Tuning a nanobody against a Flavobacteriales DNA methyltransferase

The surface this nanobody is modelled to cover spans loops, strands and helices, with charged side chains set among hydrophobic ones. It belongs to a DNA (cytosine-5-)-methyltransferase from Flavobacteriales, and the sequence here may be just one domain. All structures and binding outcomes below are computed, with no measurements behind them.

Target sequence: MFKSFREKQAQIIENTDPDRIYIENIRSFFNIPTRWAKFLCKLAVRQGIFRKKFAVECKNENCNRIIKVYDNEEEIPTDLSCLTCELEGQTDFSFKTKDLNIVEYYQYIENGNTKTS

Starting nanobody: QVQLVESGGGMVQPGGSLRLSCAASGFKFISGGMSWVRRAPGKGPEWVSTIKLFRGLTYYADSVKGRFTISRDNAKNTLYLQMNSLKPEDTALYYCARDLGGYPGLDGLDYWGQGTQVTVSS

Here is the predicted structure of the unmutated complex.
């Protein structure tokens, strides 16, 4: 199963953005239930093929951009401001993070063990 | 803590060139792509260029294509923007930002510098 994932790496790269891979991309590409897609992503992180990220999304209707990205969920502060909305002159650009969507995504690691002793 | 510090801005005549630099610290430079965004006086932010983490692929806004070149030096943790054939409409505060990926544009820019001013006038 994990070997099949490695054999399809070129096709994953061609059908996703390797810098920002969502669980839905994996689910759809392998045509599997979400729980299996989550498992594959966890395994890929353990094997150093993926790096996991946490993205916090802006809730303004005309924005919906990612405000900040973190390596660990514990690093996410209680308050965040969307700089793009601030620069565009929106009245609401500061938020409590509890009111925002937090989305997990993955980066593909080419040629790489990112952990070096 | 993440820091992005832009430099290299200044005043230049139309048709001139500038090279912007962005020194990055407080994160693994190779953990994401990088982008340049500009803000002209009285306008909102405009995406300029992106260099992806994956294979260093580059993208440009139509308004700068052929005139600007984005590059990065991973050994020096530095992003560059070479700007040639500068026009008055290129006058703006130029920011570098870390880019998470996705479709090139303002989406996915999570850390921004304070900007460096570029002024193009006769």
């Amino acid at each position: 199963m994990f070997k099949s994932f490695r054999e399809k790496q070129a096709q994953i790269i061609e059908n996703t953005d390797p810098d920002r891979i969502y669980i839905e991309n994996i689910r759809s590409f392998f045509n599997i239930p979400t729980r299996w897609a989550k498992f594959l992503c966890k395994l890929a992180v353990r094997q150093g093929i993926f790096r996991k990220k946490f993205a916090v999304e802006c809730k303004n209707e005309n924005c919906n951009r990612i405000i900040k990205v973190y390596d660990n969920e514990e690093e996410i502060p209680t308050d965040l401001s969307c700089l793009t909305c601030e620069l565009e002159g929106q009245t609401d650009f500061s938020f409590k993070t509890k009111d925002l969507n937090i989305v997990e995504y993955y980066q593909y690691i080419e040629n790489g063990n990112t952990k070096t002793s | 803590q993440v820091q992005l510090v832009e430099s290299g801005g200044g005043m230049v005549q139309p048709g001139g060139s500038l090279r912007l630099s962005c020194a990055a610290s407080g994160f693994k430079f190779i953990s994401g792509g990088m982008s340049w965004v500009r803000r002209a006086p009285g306008k909102g932010p405009e995406w300029v260029s992106t260099i992806k983490l994956f294979r260093g692929l580059t993208y440009y806004a139509d308004s700068v294509k052929g005139r600007f070149t984005i590059s990065r030096d991973n050994a020096k943790n530095t992003l560059y923007l070479q700007m040639n054939s500068l026009k008055p409409e290129d006058t703006a505060l130029y920011y570098c930002a870390r880019d998470l990926g996705g479709y090139p544009g303002l989406d996915g820019l999570d850390y921004w510098g304070q900007g460096t001013q570029v002024t193009v006038s006769s």

Residues are numbered sequentially along each chain, not by an antibody scheme. Each mutant is built on the running best, initially the starting design.

The first mutant is G102F+D107G, in the binder's CDR3 loop. The starting design has no reliable placement on the target, so the old contacts are unknown. As long as this pair is included, the binder is predicted to underperform the running best. The mutant cannot be placed either, leaving no contacts to explain the result.

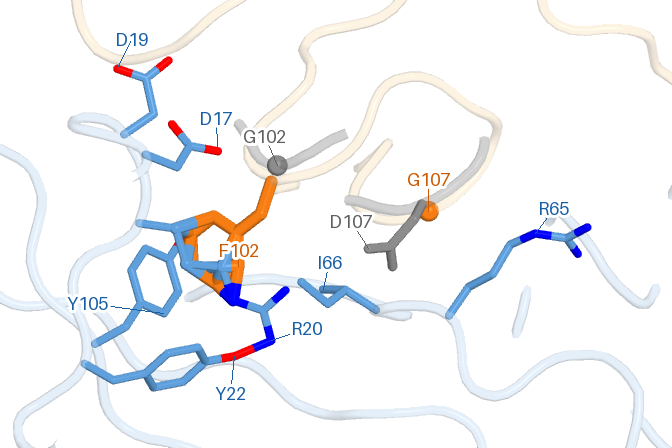
G102F+D107G near target D19, R20, R65 and I66, with old side chains gray, new ones orange and target residues blue. The close-ups each come from a single predicted structure, whose polar contacts are dashed; only those that persist from model to model count as bonds in the text.

L100E+Y103F also alters CDR3 residues whose contacts are unknown. According to the prediction, this mutant binds far better than the running best, and both changes are carried forward. The binder now takes a defined position, with F103 nestled against target R20, I66, V69 and Y105, while E100 makes no lasting contact. Losing the tyrosine hydroxyl plausibly suits this largely nonpolar patch, though E100 may contribute by shaping the loop.

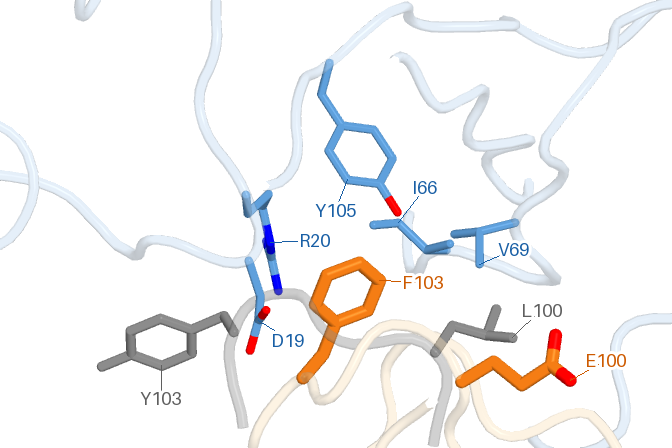
L100E+Y103F near target R20, I66, V69 and Y105, with the old binder laid onto the new pose.

R98Q+G108L changes CDR3 residues beside a target strand. R98 lies near the similarly charged target K68, and G108 hydrogen-bonds to target I66, backbone to backbone. Basically, the pair pushes predicted binding sharply downward, and the placement becomes uncertain. Removing a repulsion sounds helpful, but R98 may support the loop, or leucine may crowd the backbone pairing.

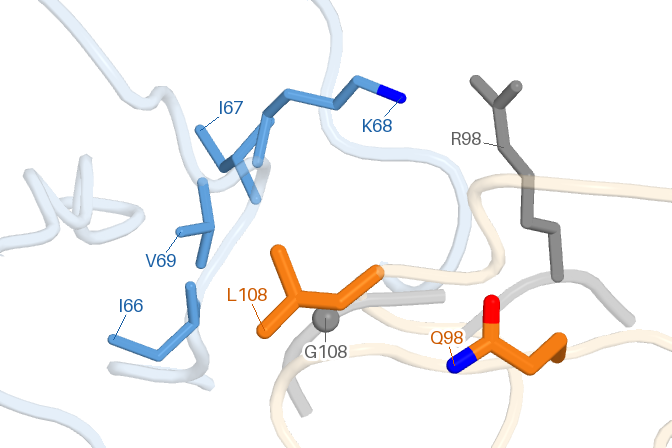
R98Q+G108L beside target I66, I67, K68 and V69.

R55H+G102N replaces a CDR2 arginine that forms a salt bridge with target E110, and a glycine that grazes target D19. With these changes included, the binder is expected to fall far short of the running best. No dependable complex emerges. Histidine, shorter and mostly neutral, probably cannot keep the bridge, and asparagine may strain CDR3.

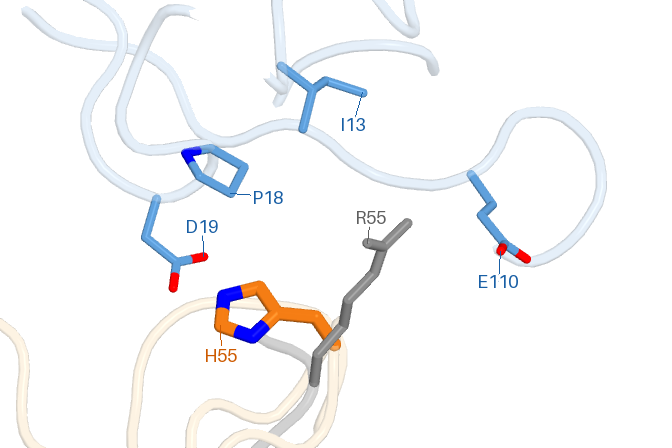
R55H near target I13, P18, D19 and E110.

F103L+L106I keeps both CDR3 positions hydrophobic. F103 occupies the patch around target I66, and L106 rests against target R65 and T84. The prediction has this mutant binding far worse than the running best, with no settled position. Shape may matter as much as greasiness, since leucine lacks the flat ring and isoleucine branches closer to the backbone.

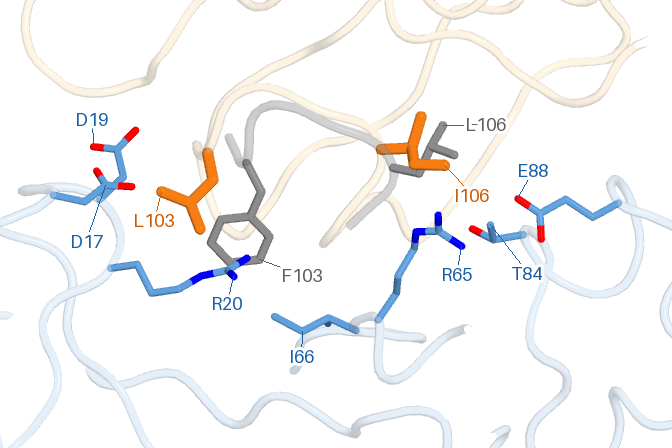
F103L+L106I near target R20, R65, I66 and T84.

F103G+L106I removes the side chain facing target V69 and Y105 altogether, and again changes the leucine beside target T84. In short, computed binding drops steeply. The binder's position is unresolved, but glycine would presumably leave the patch uncovered and loosen the loop.

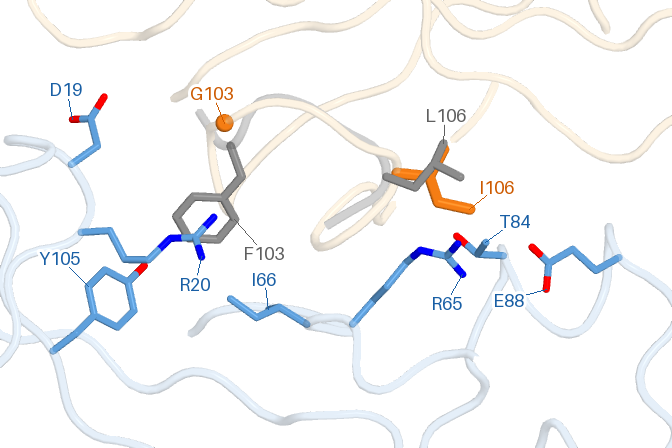
F103G+L106I laid onto the earlier design's pose, near target R20, R65, I66 and Y105.

R55S+G108N puts small polar residues at the salt bridge to target E110 and the backbone bond to target I66. As long as both are present, the binder is predicted to trail the running best badly, and it cannot be placed with confidence. Serine supplies no charge, and binder position 108 may need glycine's compactness, which would also fit the leucine result.

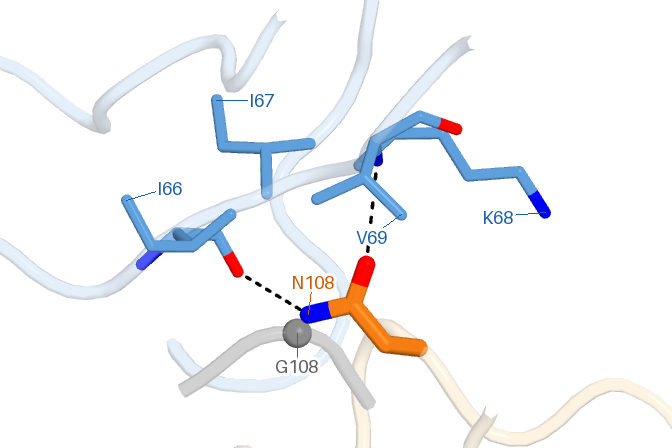
G108N beside target I66, I67, K68 and V69.

R55Y+R98D replaces the arginines next to target E110 and K68, respectively. According to the prediction, this mutant binds much more weakly than the running best. Aspartate could in principle attract target K68, but no trustworthy structure shows it doing so. Any gain may be outweighed by the lost bridge or a disturbed CDR3 base.

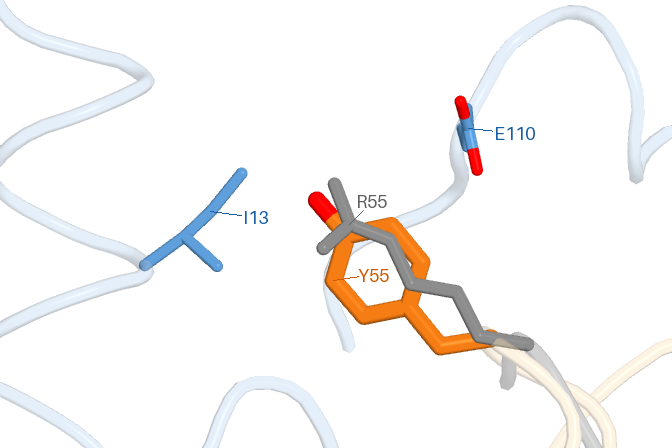
R55Y near target I13 and E110.

R55F+F103L changes the partner of target E110 and the ring lying against target I66 and V69. Essentially, the pair sends modelled binding far lower, leaving no clear docking position. A hydrophobic ring is probably a poor partner for glutamate, and leucine may cover the nonpolar patch incompletely.

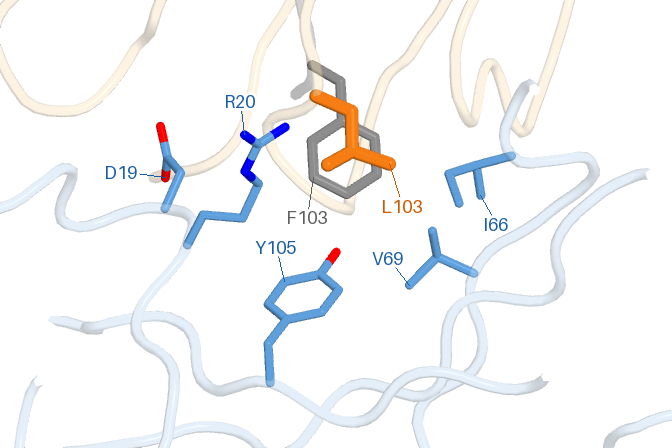
F103L near target R20, I66, V69 and Y105.

L106I+D107G alters CDR3 neighbours that both touch target R65, with D107 also hydrogen-bonding to the backbone of target I66. With this pair included, the binder is expected to lag far behind the running best. Its contacts cannot be assigned. Glycine has no side chain to offer that bond, a plausible cost alongside the reshaping of binder position 106.

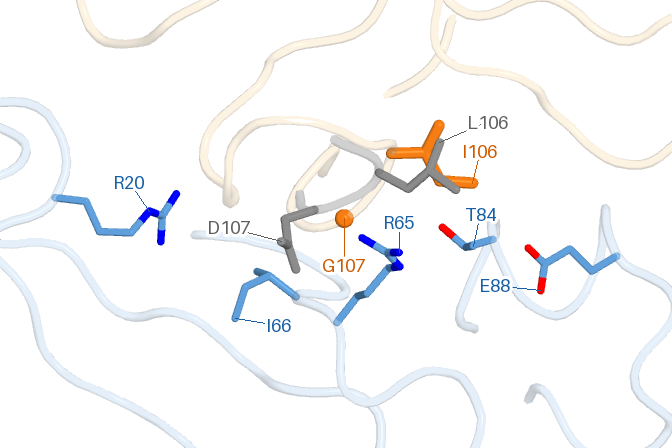
L106I+D107G near target R20, R65, I66 and T84.

F103R+L106F adds charge where the binder meets target R20 and I66, and bulk where it meets target R65 and T84. By the prediction, this mutant binds far worse than the running best and has no well-defined orientation. The new arginine may be repelled by target R20, while phenylalanine may not fit the leucine's space.

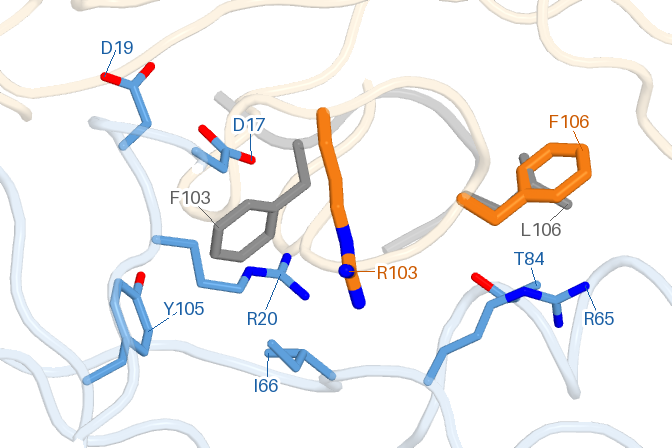
F103R+L106F near target R20, R65, I66, T84 and Y105.

R98D+L109F reverses the charge near target K68 and enlarges a CDR3 leucine that only brushes target I67 and L83. Basically, predicted binding plunges, and no convincing arrangement remains. Every mutant replacing R98 has fared poorly, which suggests a structural role, although each carries another change that could be responsible.

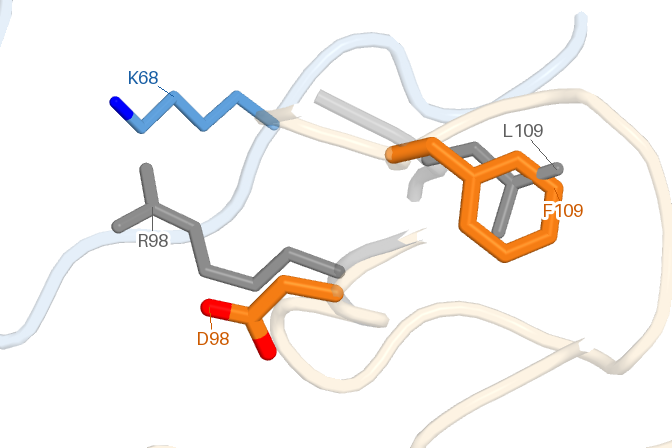
R98D+L109F laid onto the earlier design's pose, with target K68.

F54N+D107Y replaces a CDR2 ring seated against target I13, P18, Y108 and E110, together with the aspartate bonded to target I66. As long as these changes are included, the binder is predicted to do far worse than the running best. Where it sits is unclear. Asparagine likely gives up nonpolar packing, and tyrosine is a bulky substitute for a short carboxylate.

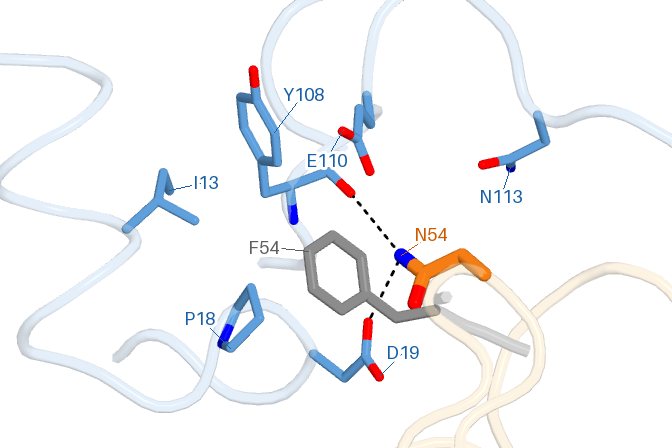
F54N near target I13, P18, Y108 and E110.

G101Q+L106P changes a CDR3 glycine that skims target D19, V69 and Y105, plus the leucine against target R65 and T84. The prediction puts this mutant far below the running best, without a reliable binding geometry. Glutamine may lack room, and proline's restricted backbone could bend the loop out of shape.

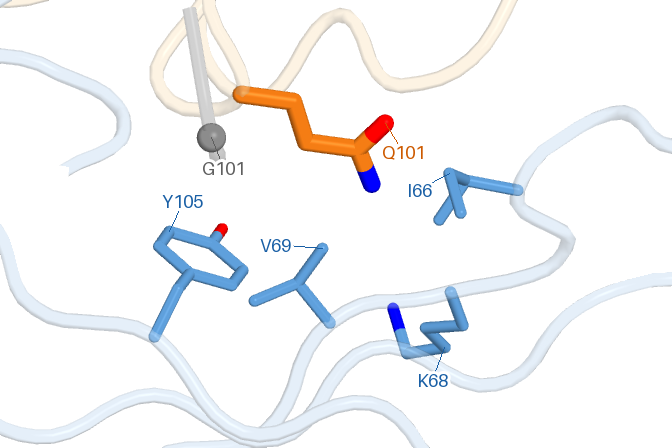
G101Q near target I66, K68, V69 and Y105.

K52S+F103G trims a CDR2 lysine that forms salt bridges with target D17 and D19, along with the ring on the target's I66 patch. Put simply, the pair drives computed binding far down, and the binder's placement is in doubt. Charge pairing and hydrophobic cover are probably lost together, so their costs cannot be separated.

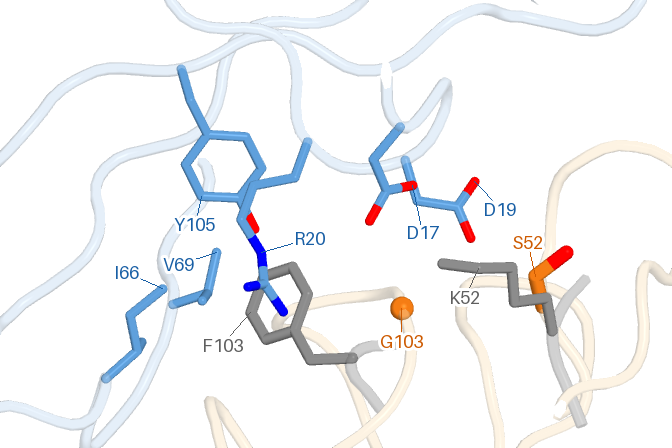
K52S+F103G near target D17, D19, R20, I66 and Y105.

F54K+F103Q makes polar residues of the rings lying against target P18 and V69, respectively. With both included, the binder is expected to underperform the running best by a wide margin. No credible interface is modelled, perhaps because burying polar groups costs hydration without restoring aromatic packing.

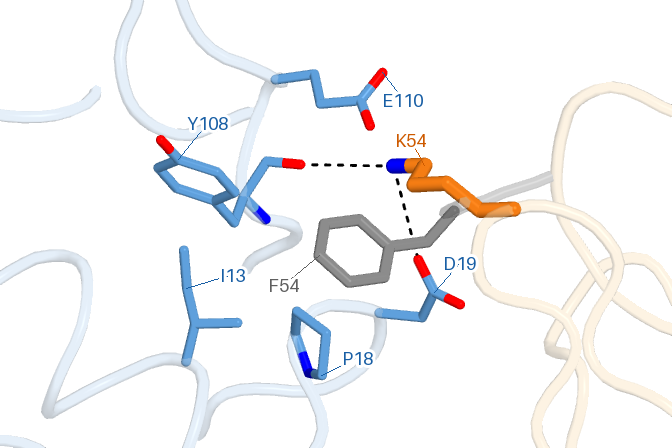
F54K near target I13, P18, Y108 and E110.

I30F+D99N changes a CDR1 residue and a CDR3 residue, neither in persistent contact with the target. According to the prediction, this mutant binds better than the running best, and both changes are carried forward. F30 and N99 make no steady contact either, so the contacts do not explain the gain. One or both may help the loops hold their binding shape.

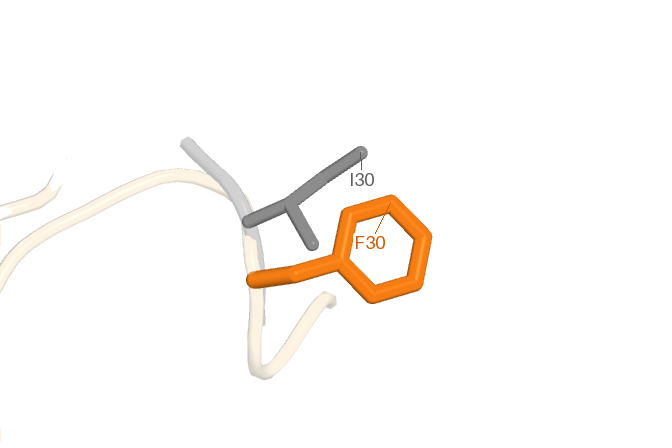
I30F, with no target residue close enough to be drawn.

F54Y+Y111I adds a hydroxyl to the ring against target I13, P18, Y108 and E110, and replaces a CDR3 tyrosine that lightly touches target L83. Basically, the pair pushes predicted binding downward. Y54 loses target I13 but keeps its other partners, and I111 still grazes target L83. The hydroxyl may shift the ring, though the change at binder position 111 could also contribute.

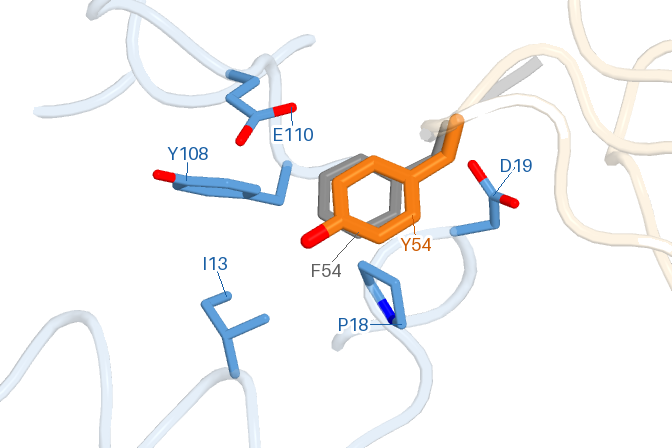
F54Y near target I13, P18, Y108 and E110.

The best design overall carries I30F+D99N+L100E+Y103F. It is predicted to bind far better than the start, with moderate confidence in its modelled interface.

Final nanobody: QVQLVESGGGMVQPGGSLRLSCAASGFKFFSGGMSWVRRAPGKGPEWVSTIKLFRGLTYYADSVKGRFTISRDNAKNTLYLQMNSLKPEDTALYYCARNEGGFPGLDGLDYWGQGTQVTVSS

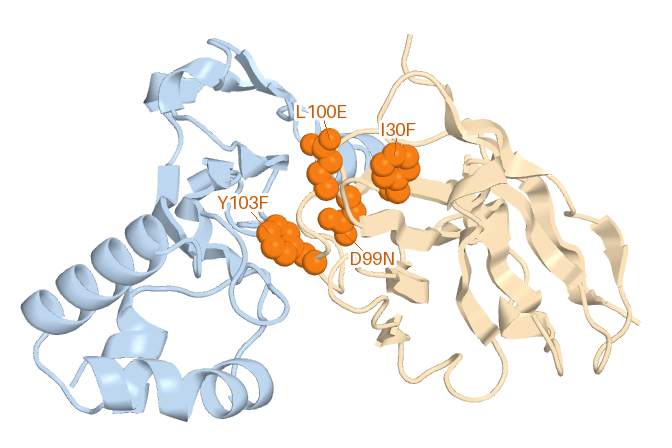
The whole final complex, with the target pale blue, the binder pale orange and side chains that differ from the start as orange spheres.

The predictions favor a binder with phenylalanines on separate patches: F103 against target R20, I66, V69 and Y105, and F54 against target I13, P18, Y108 and E110. Complementary charges surround them, with binder K52 meeting target D17 and D19, R55 meeting target E110, D107 meeting target R20, and D110 meeting target K68. In CDR3, D107 and the compact G108 hydrogen-bond to the backbone of target I66, while L106 lies against target R65 and T84. The binder's framework residues R39, P45 and W112 cover the target helix bearing L83, L87 and E88, though no mutant tests them.

The predictions also favor keeping binder F30, N99 and E100, despite their lack of steady contacts. They argue against replacing F54 or F103, removing the CDR2 positive charges, reshaping L106 or D107, enlarging the CDR3 glycines, or discarding R98 merely because it sits near a like charge. Every mutant pairs two changes, so these preferences are inferred from combinations and none is established for one residue alone.